The target was a DUF2795 domain-containing protein from Micromonosporaceae.

Target sequence: MTDPAVRQDLDDLLDDIYHGQERISQAEIQRRAVAAELPAELLTRISALPEGEYAMDEAADLLGGSGV

Starting nanobody (each chain numbered sequentially as shown): EVQLVESGGGQVETGGSLRLSCQASGSPFDVTMQAWFRQRPGKEREFVATIMLLIGLITYGSSVKGRFTISRDNAKSTVYLQMNSLKPEDTAVYYCYARKSEGDSWGQGTQVTVSS

Predicted structure:
Amino acid sequence: MTDPAVRQDLDDLLDDIYHGQERISQAEIQRRAVAAELPAELLTRISALPEGEYAMDEAADLLGGSGV
Amino acid sequence: EVQLVESGGGQVETGGSLRLSCQASGSPFDVTMQAWFRQRPGKEREFVATIMLLIGLITYGSSVKGRFTISRDNAKSTVYLQMNSLKPEDTAVYYCYARKSEGDSWGQGTQVTVSS
């Protein structure tokens, strides 16, 4: 995890796009992130996620890491 | 071009263990990420575990954390998934994934069946 404040912002953004669903696909994360006008750096990281379903905390861990 | 071949699947009783292997073959390339996904009966493919090779970051799916361990043998270009304390809900086809500079690759899958 990089910066606690950055991670909290990421959690808030993902919570906004998950709409209370437990798991959604990478394609759906991407579509909702674009529609919600999330920051370009985050959109790039989302596009790099392999296709499959992710829980919000799994997505947050993967997107908050620096290696993606 | 890289090809991924999974092995190590099979049938095991609840509480048992299996070790999956995913061997990469083909052209030399810089792999930046390797992962395992699974598709349970009637469900979409879901994230299980990943290792981001440039920084060594390992992430696990919520339902497998503490029970599964991803690891890699660089000399053999092989990634492993050690699965302990298996439950019937772990029954799935497990797919290996690798990301490289020219794109990503998926394996054909290996079946894991956990009987009660």

Every structure and outcome described here came from computational prediction, and none was measured.

Step 1, T59V/Y97K/R99I in the nanobody, was predicted to weaken binding severely. In CDR2, V59 kept the threonine's contact with target L62 and added target D61. In CDR3, K97 lay against target P50 as the tyrosine had, while I99 traded the arginine's hydrogen bond to the target A48 backbone for contact with that same proline. Losing the bond or placing a charge beside a nonpolar ring could each have been costly. The starting nanobody remained the parent sequence.

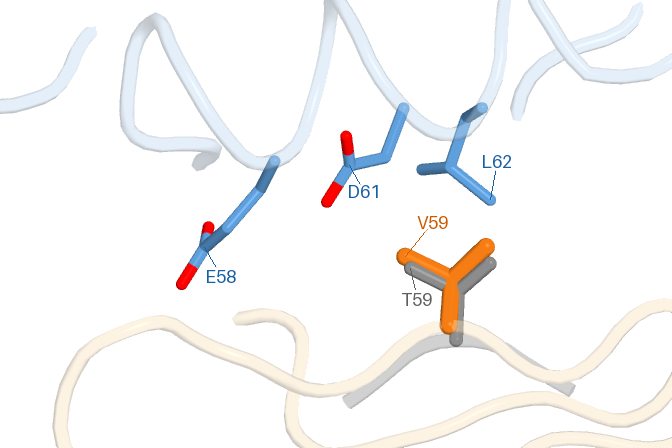
T59V near target E58, D61 and L62, with the old side chain in gray, the new one in orange and target residues in blue. Each close-up shows one of several predicted models, with close polar atoms joined by dashes; the text goes by what most predictions agree on, which may be fewer bonds.

Step 2, T32N, was predicted to be neutral. Neither threonine nor asparagine made a lasting contact with the target from this CDR1 position, so exchanging one small polar residue for another probably left the interface undisturbed. The mutation was not kept.

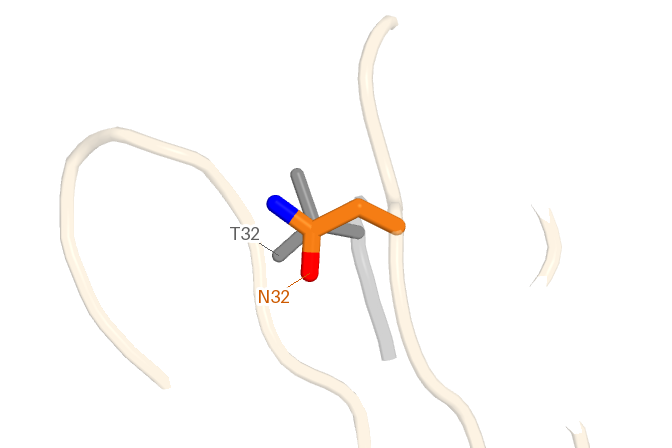
T32N, with no target residue near enough to be drawn.

In step 3, T50N/I55V/Y97K was computed to be highly unfavorable. In the parent sequence, T50 grazed target L62, I55 rested on target S66 and Y97 covered target P50. The variant could not be placed reliably on the target, so there were no new contacts to interpret. Y97K was a suspect because it also appeared in step 1, but the two CDR2 mutations could have contributed.

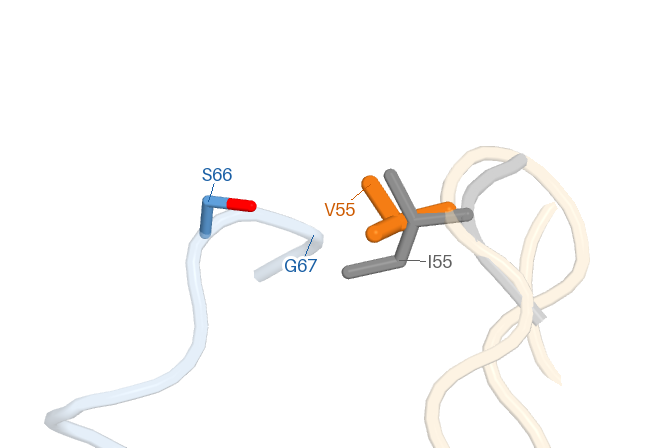
I55V near target S66 and G67, with the variant overlaid on the parent's pose.

Step 4 introduced T59E/Y97R/R99T and was predicted to impair binding greatly. It put charges where the nanobody had touched target L62 and P50, both nonpolar, and removed the arginine that bonded to target A48. Any of these could have mattered, though no dependable binding geometry emerged to check against.

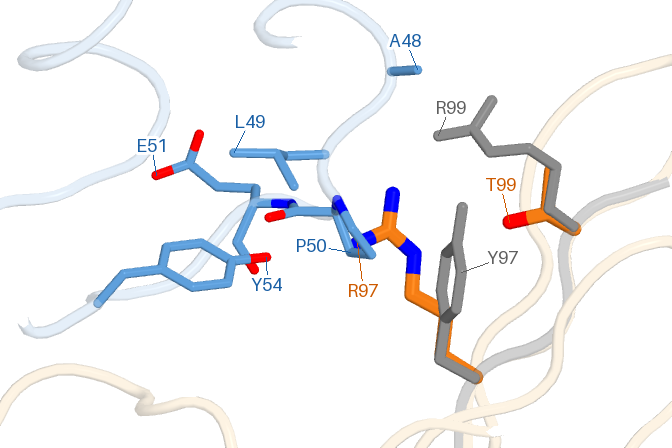
Y97R and R99T superimposed on the parent's pose, near target A48, L49, P50, E51 and Y54.

T50V/M52H/R99W, step 5, was predicted to be strongly deleterious. Binder V50 only brushed target L62, just as threonine had, and H52 exchanged methionine's marginal contact with that leucine for packing on target V68. Binder W99 lost the hydrogen bond to target A48 and found no stable replacement. That was the most visible loss, but its effect could not be separated from the CDR2 changes.

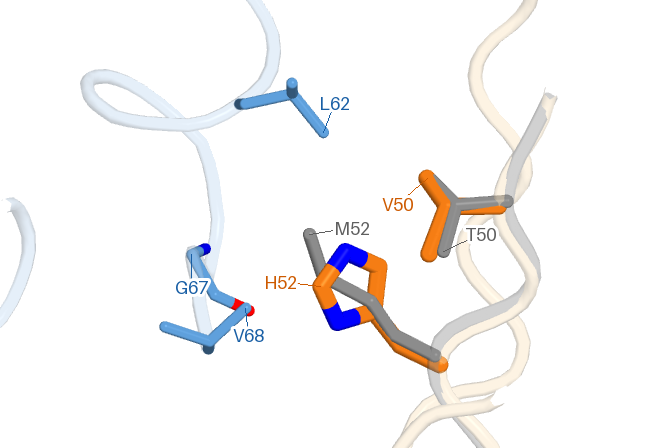
M52H and T50V beside target L62, G67 and V68.

Step 6 was M52W alone, and it was predicted to weaken binding sharply. Where methionine had scarcely reached target L62, tryptophan lay against G67 and V68 at the end of the target chain. The added contacts did not explain the result, although a large, rigid ring may have been hard to accommodate there.

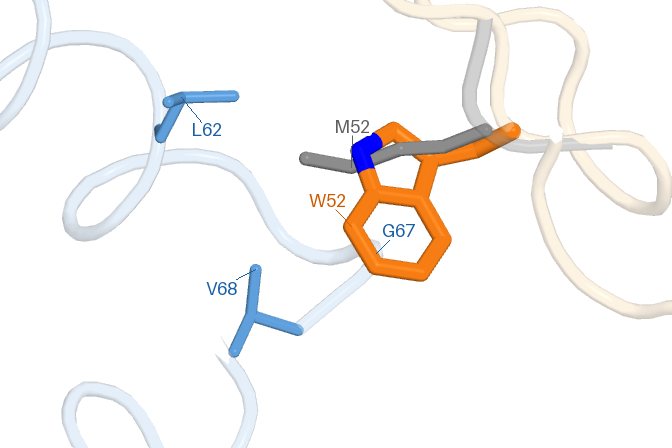
M52W with target L62, G67 and V68.

In step 7, T50M was predicted to strengthen binding. The short threonine in CDR2 had hardly touched target L62, whereas methionine packed against both P50 and L62 of the target. Its long, flexible, nonpolar side chain apparently bridged the two hydrophobic residues. This variant became the parent sequence.

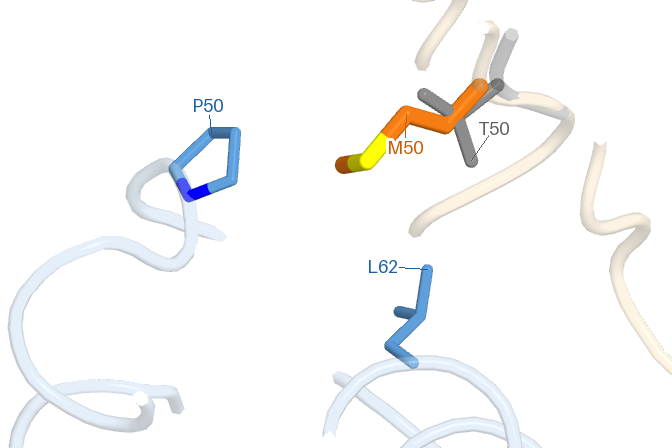
T50M with target P50 and L62.

Step 8, M52Q/Y97L, was computed to be favorable. Binder position 52 had no persistent target contact before or after. L97 preserved the tyrosine's packing on target P50, while binder M33 lost its hold on that proline. Leucine may have fitted the nonpolar surface better, but the contacts offered no clear explanation and neither mutation was tested alone. Both were carried forward.

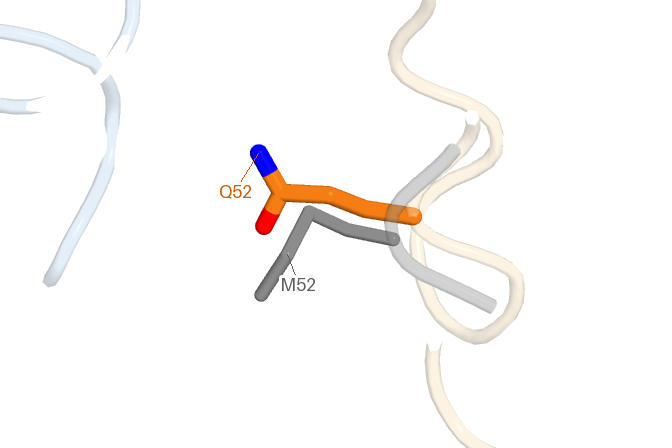
M52Q, with no target residue close enough to appear.

Step 9, T59P/D104N, was predicted to impair binding. Binder P59 still sat on target L62, and N104 in CDR3 skimmed target P50 as the aspartate had. With the contacts unchanged, the cause was unclear. Proline lacks a backbone NH and restricts the chain, so it might have strained this end of CDR2.

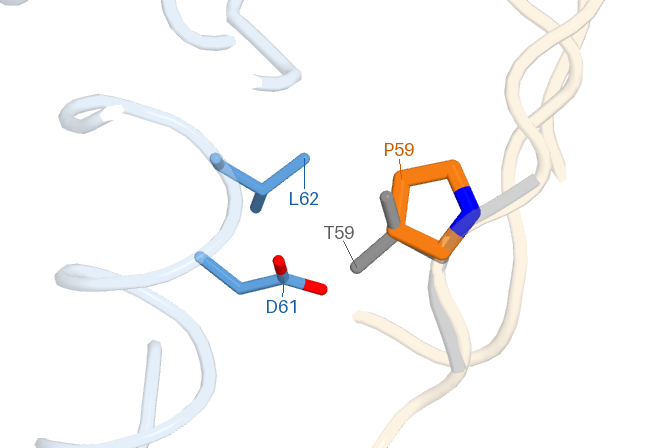
T59P next to target D61 and L62.

For step 10, T59F/L97K/R99I, the computed effect was very unfavorable. Binder F59 spread beyond target L62 to D61, S66 and G67. Binder K97 and I99 both touched target P50, but the hydrogen bond to target A48 was gone. The same two CDR3 residues had appeared in step 1, suggesting that they carried a cost that broader packing at position 59 could not offset.

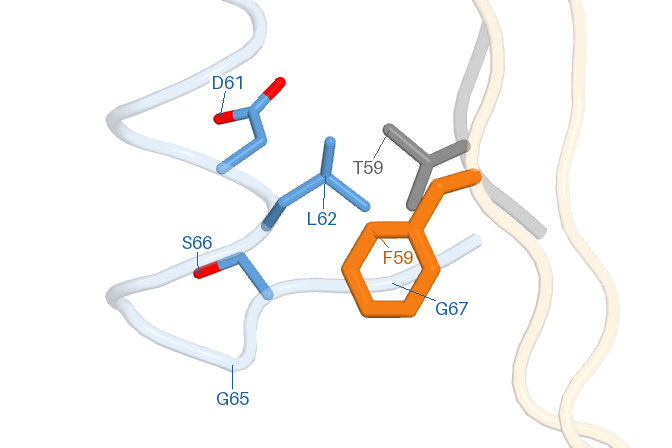
T59F among target D61, L62, G65, S66 and G67.

Step 11 changed CDR3 with L97V/R99F/D104Y and was predicted to be highly deleterious. Binder Y104 went well beyond the aspartate's glancing contact, packing on target A48, L49 and P50 and hydrogen bonding to the A48 backbone. However, binder V97 and F99 both lost steady contact with the target. Reaching the same loop from position 104 seemed a poor substitute for the leucine and arginine.

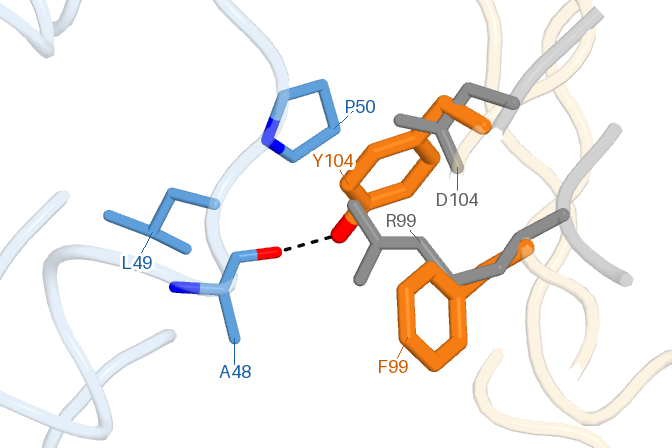
D104Y and R99F near target A48, L49 and P50.

F29V/M33F/L57Q, in step 12, was predicted to improve binding. In CDR1, M33 had only grazed target P50, while F33 packed on both P50 and V68 of the target. Binder position 29 stayed out of contact, and Q57 in CDR2 picked up a faint touch on target S66 that leucine had lacked. An aromatic ring spanning two nonpolar residues was the likeliest explanation, though it was not isolated. All three mutations entered the parent sequence.

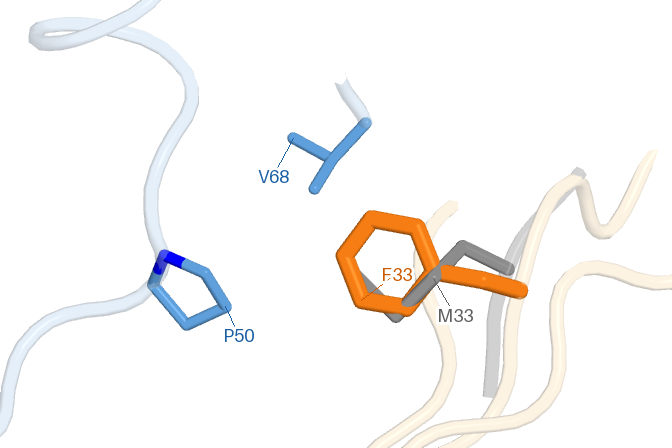
M33F with target P50 and V68.

Step 13, the reversion M50T, was predicted to weaken binding. The methionine had by then been contacting target P50, L62 and V68, and threonine retained only a light touch on L62. This mirrored step 7 and supported the idea that the position needed nonpolar reach. Binder M50 stayed.

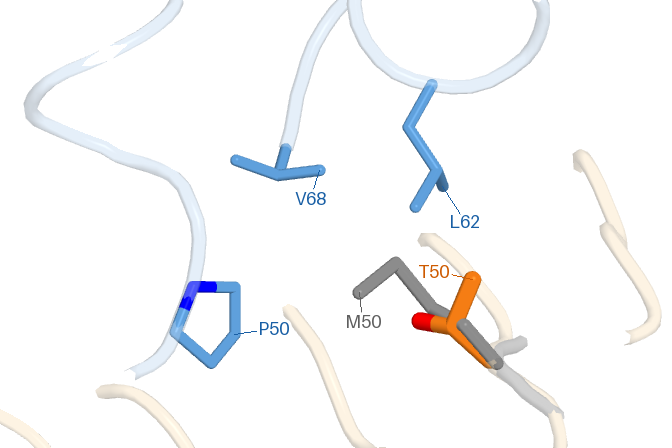
M50T with target P50, L62 and V68.

In step 14, M50Y/T59D/L97I was computed to be strongly unfavorable. Binder Y50 kept target L62 but lost target P50 and V68, and I97 also came away from the proline. Binder D59 still touched target L62, and Q57 gained a hydrogen bond to the target G67 backbone. The losses suggested that shape mattered around the proline, since tyrosine is stiffer than methionine and isoleucine branches closer to the backbone than leucine. The new charge may have added to the cost.

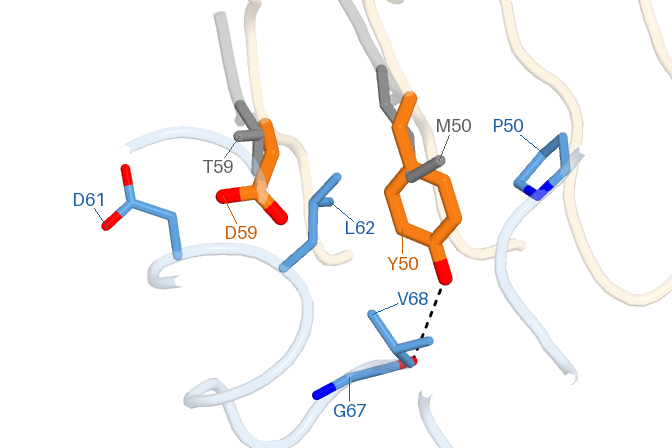
M50Y and T59D near target P50, D61, L62, G67 and V68.

Step 15, Q57E/R99G, was predicted to be deleterious. Binder E57 turned a marginal contact with target S66 into hydrogen bonds to its side chain and backbone. Elsewhere, binder Q52 bonded to the target G67 backbone and binder W106 settled on target P50. G99, however, made no stable contact. The gains apparently did not make up for losing the arginine and its bond to target A48, and glycine may also have loosened CDR3.

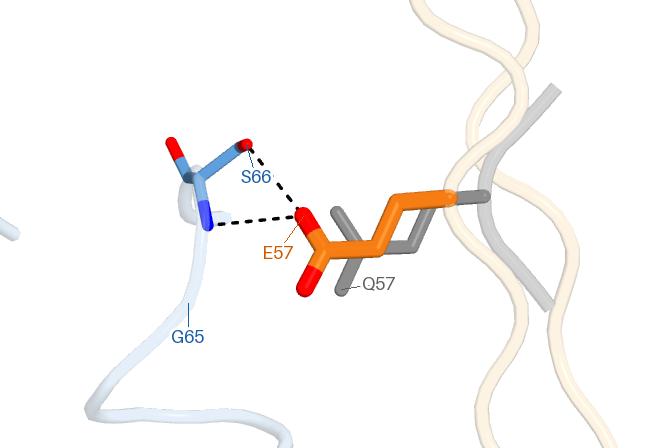
Q57E beside target G65 and S66.

T59D/R99W followed in step 16 and was predicted to impair binding severely. Binder D59 stayed on target L62 but brought a negative charge close to target D61. Binder W99 leaned on target A48 without the arginine's hydrogen bond, and target P50 gained contact with binder W106 while losing binder M50. Charge repulsion and the missing arginine were both plausible causes.

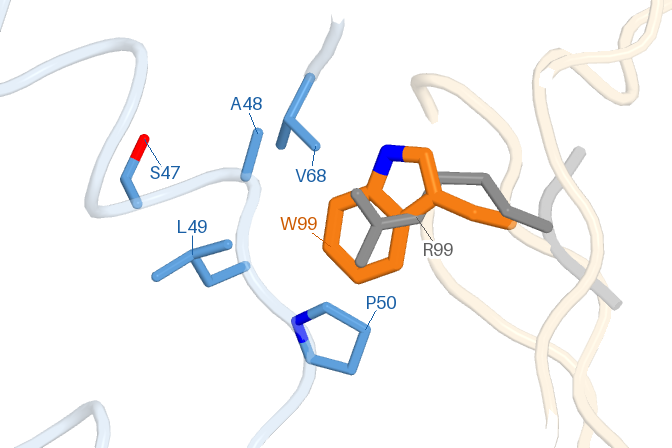
R99W near target S47, A48, L49, P50 and V68.

Step 17, the single mutation R99Q, was predicted to weaken binding greatly. Glutamine still hydrogen bonded to the target A48 backbone, so that bond alone did not account for arginine's value. As in step 16, binder M50 lost contact with target P50 and binder W106 gained it. Arginine's length or charge may have mattered, perhaps by influencing how the nanobody sat on this loop.

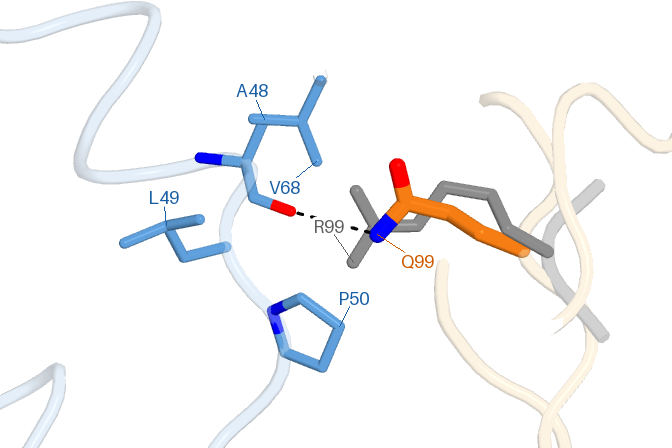
R99Q near target A48, L49, P50 and V68.

In step 18, I55A/T59N/D104R was computed to be very unfavorable. In the parent sequence, T59 packed on target L62, while I55 and D104 only skirted target S66 and P50, respectively. The variant yielded no trustworthy complex, so contacts could not show whether the shorter side chain, the amide or the charge reversal was responsible.

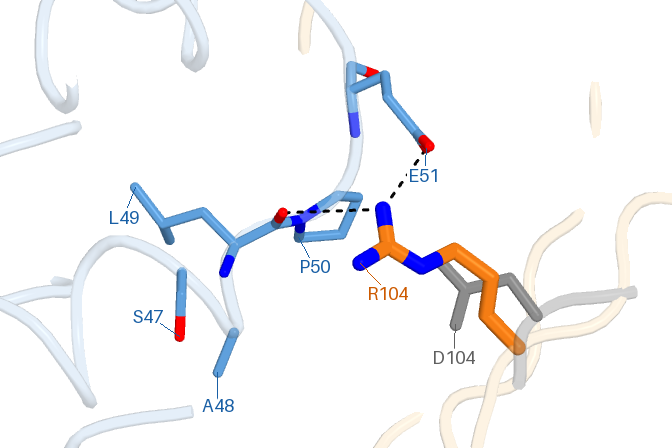
D104R laid onto the parent's pose, near target S47, A48, L49, P50 and E51.

Step 19, F33W/Q52I/L97M, was predicted to be strongly deleterious. Binder W33 kept target P50 and V68, M97 kept target P50, and I52 packed on target G67, where glutamine had only brushed G67 and V68. The unchanged binder M50, however, lost both target P50 and V68. The bulkier tryptophan may have crowded it out, although either of the other mutations could have played a part.

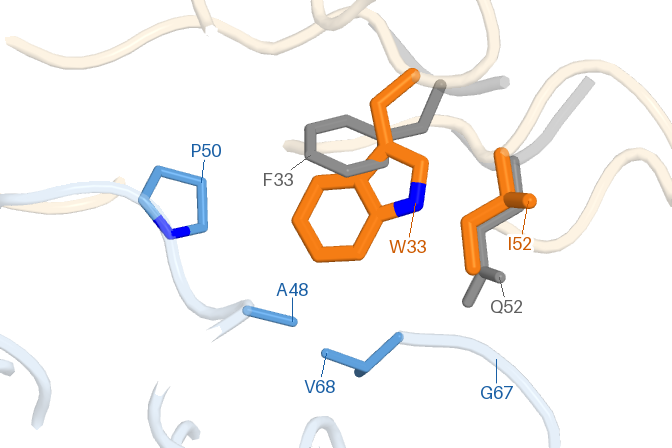
F33W and Q52I with target A48, P50, G67 and V68.

The best design was therefore the one from step 12, carrying F29V/M33F/T50M/M52Q/L57Q/Y97L. Together, these mutations were predicted to improve binding greatly over the starting nanobody, and the interface was modelled with confidence.

Final sequence: EVQLVESGGGQVETGGSLRLSCQASGSPVDVTFQAWFRQRPGKEREFVAMIQLLIGQITYGSSVKGRFTISRDNAKSTVYLQMNSLKPEDTAVYYCLARKSEGDSWGQGTQVTVSS

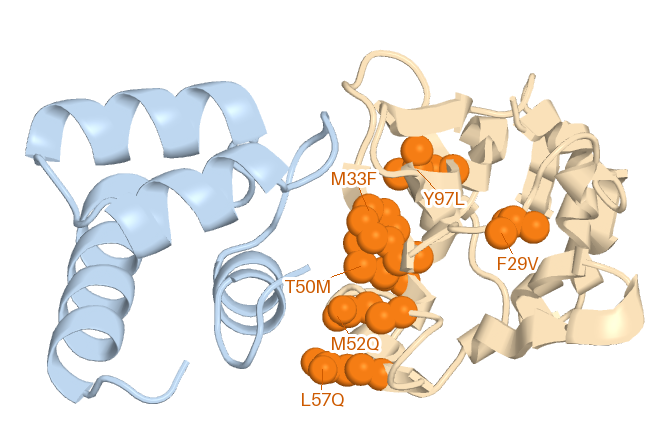
The final complex, with the target in pale blue, the nanobody in pale orange and side chains that differ from the start as orange spheres.

Overall, the predictions favored a well-fitted nonpolar cluster around target P50, L62 and V68. A long, flexible methionine at binder position 50 had the clearest support, having been tested alone in both directions. Phenylalanine at 33 and leucine at 97 completed the cluster, though each arrived with other mutations. Beside it, the predictions favored arginine at binder 99, bonded to the target A48 backbone, and even glutamine could not stand in for it. The small, uncharged threonine at binder 59, resting on target L62, was never bettered, but was only ever replaced in combinations.

The nanobody framework carried the rest of the modelled interface and was not varied. Its aromatic F37 packed on target P50, G52 and Y54, and its F47 on target Y54, E58 and L62. Binder R45 and F47 paired backbone to backbone with target E53, which binder E44 also touched, and binder S62 hydrogen bonded with target E58. Salt bridges joined binder E46 to target R23 and binder K65 to target D57 and D61.

On the binder, the predictions argued against replacing R99, shortening M50 to threonine or putting tryptophan at 52. Less directly, they disfavored charged or beta-branched residues at 97 and acidic residues at 59, near target D61. Extra contacts with target S66 to V68 did not rescue predicted binding in any variant that lost the arginine or disturbed the packing on target P50.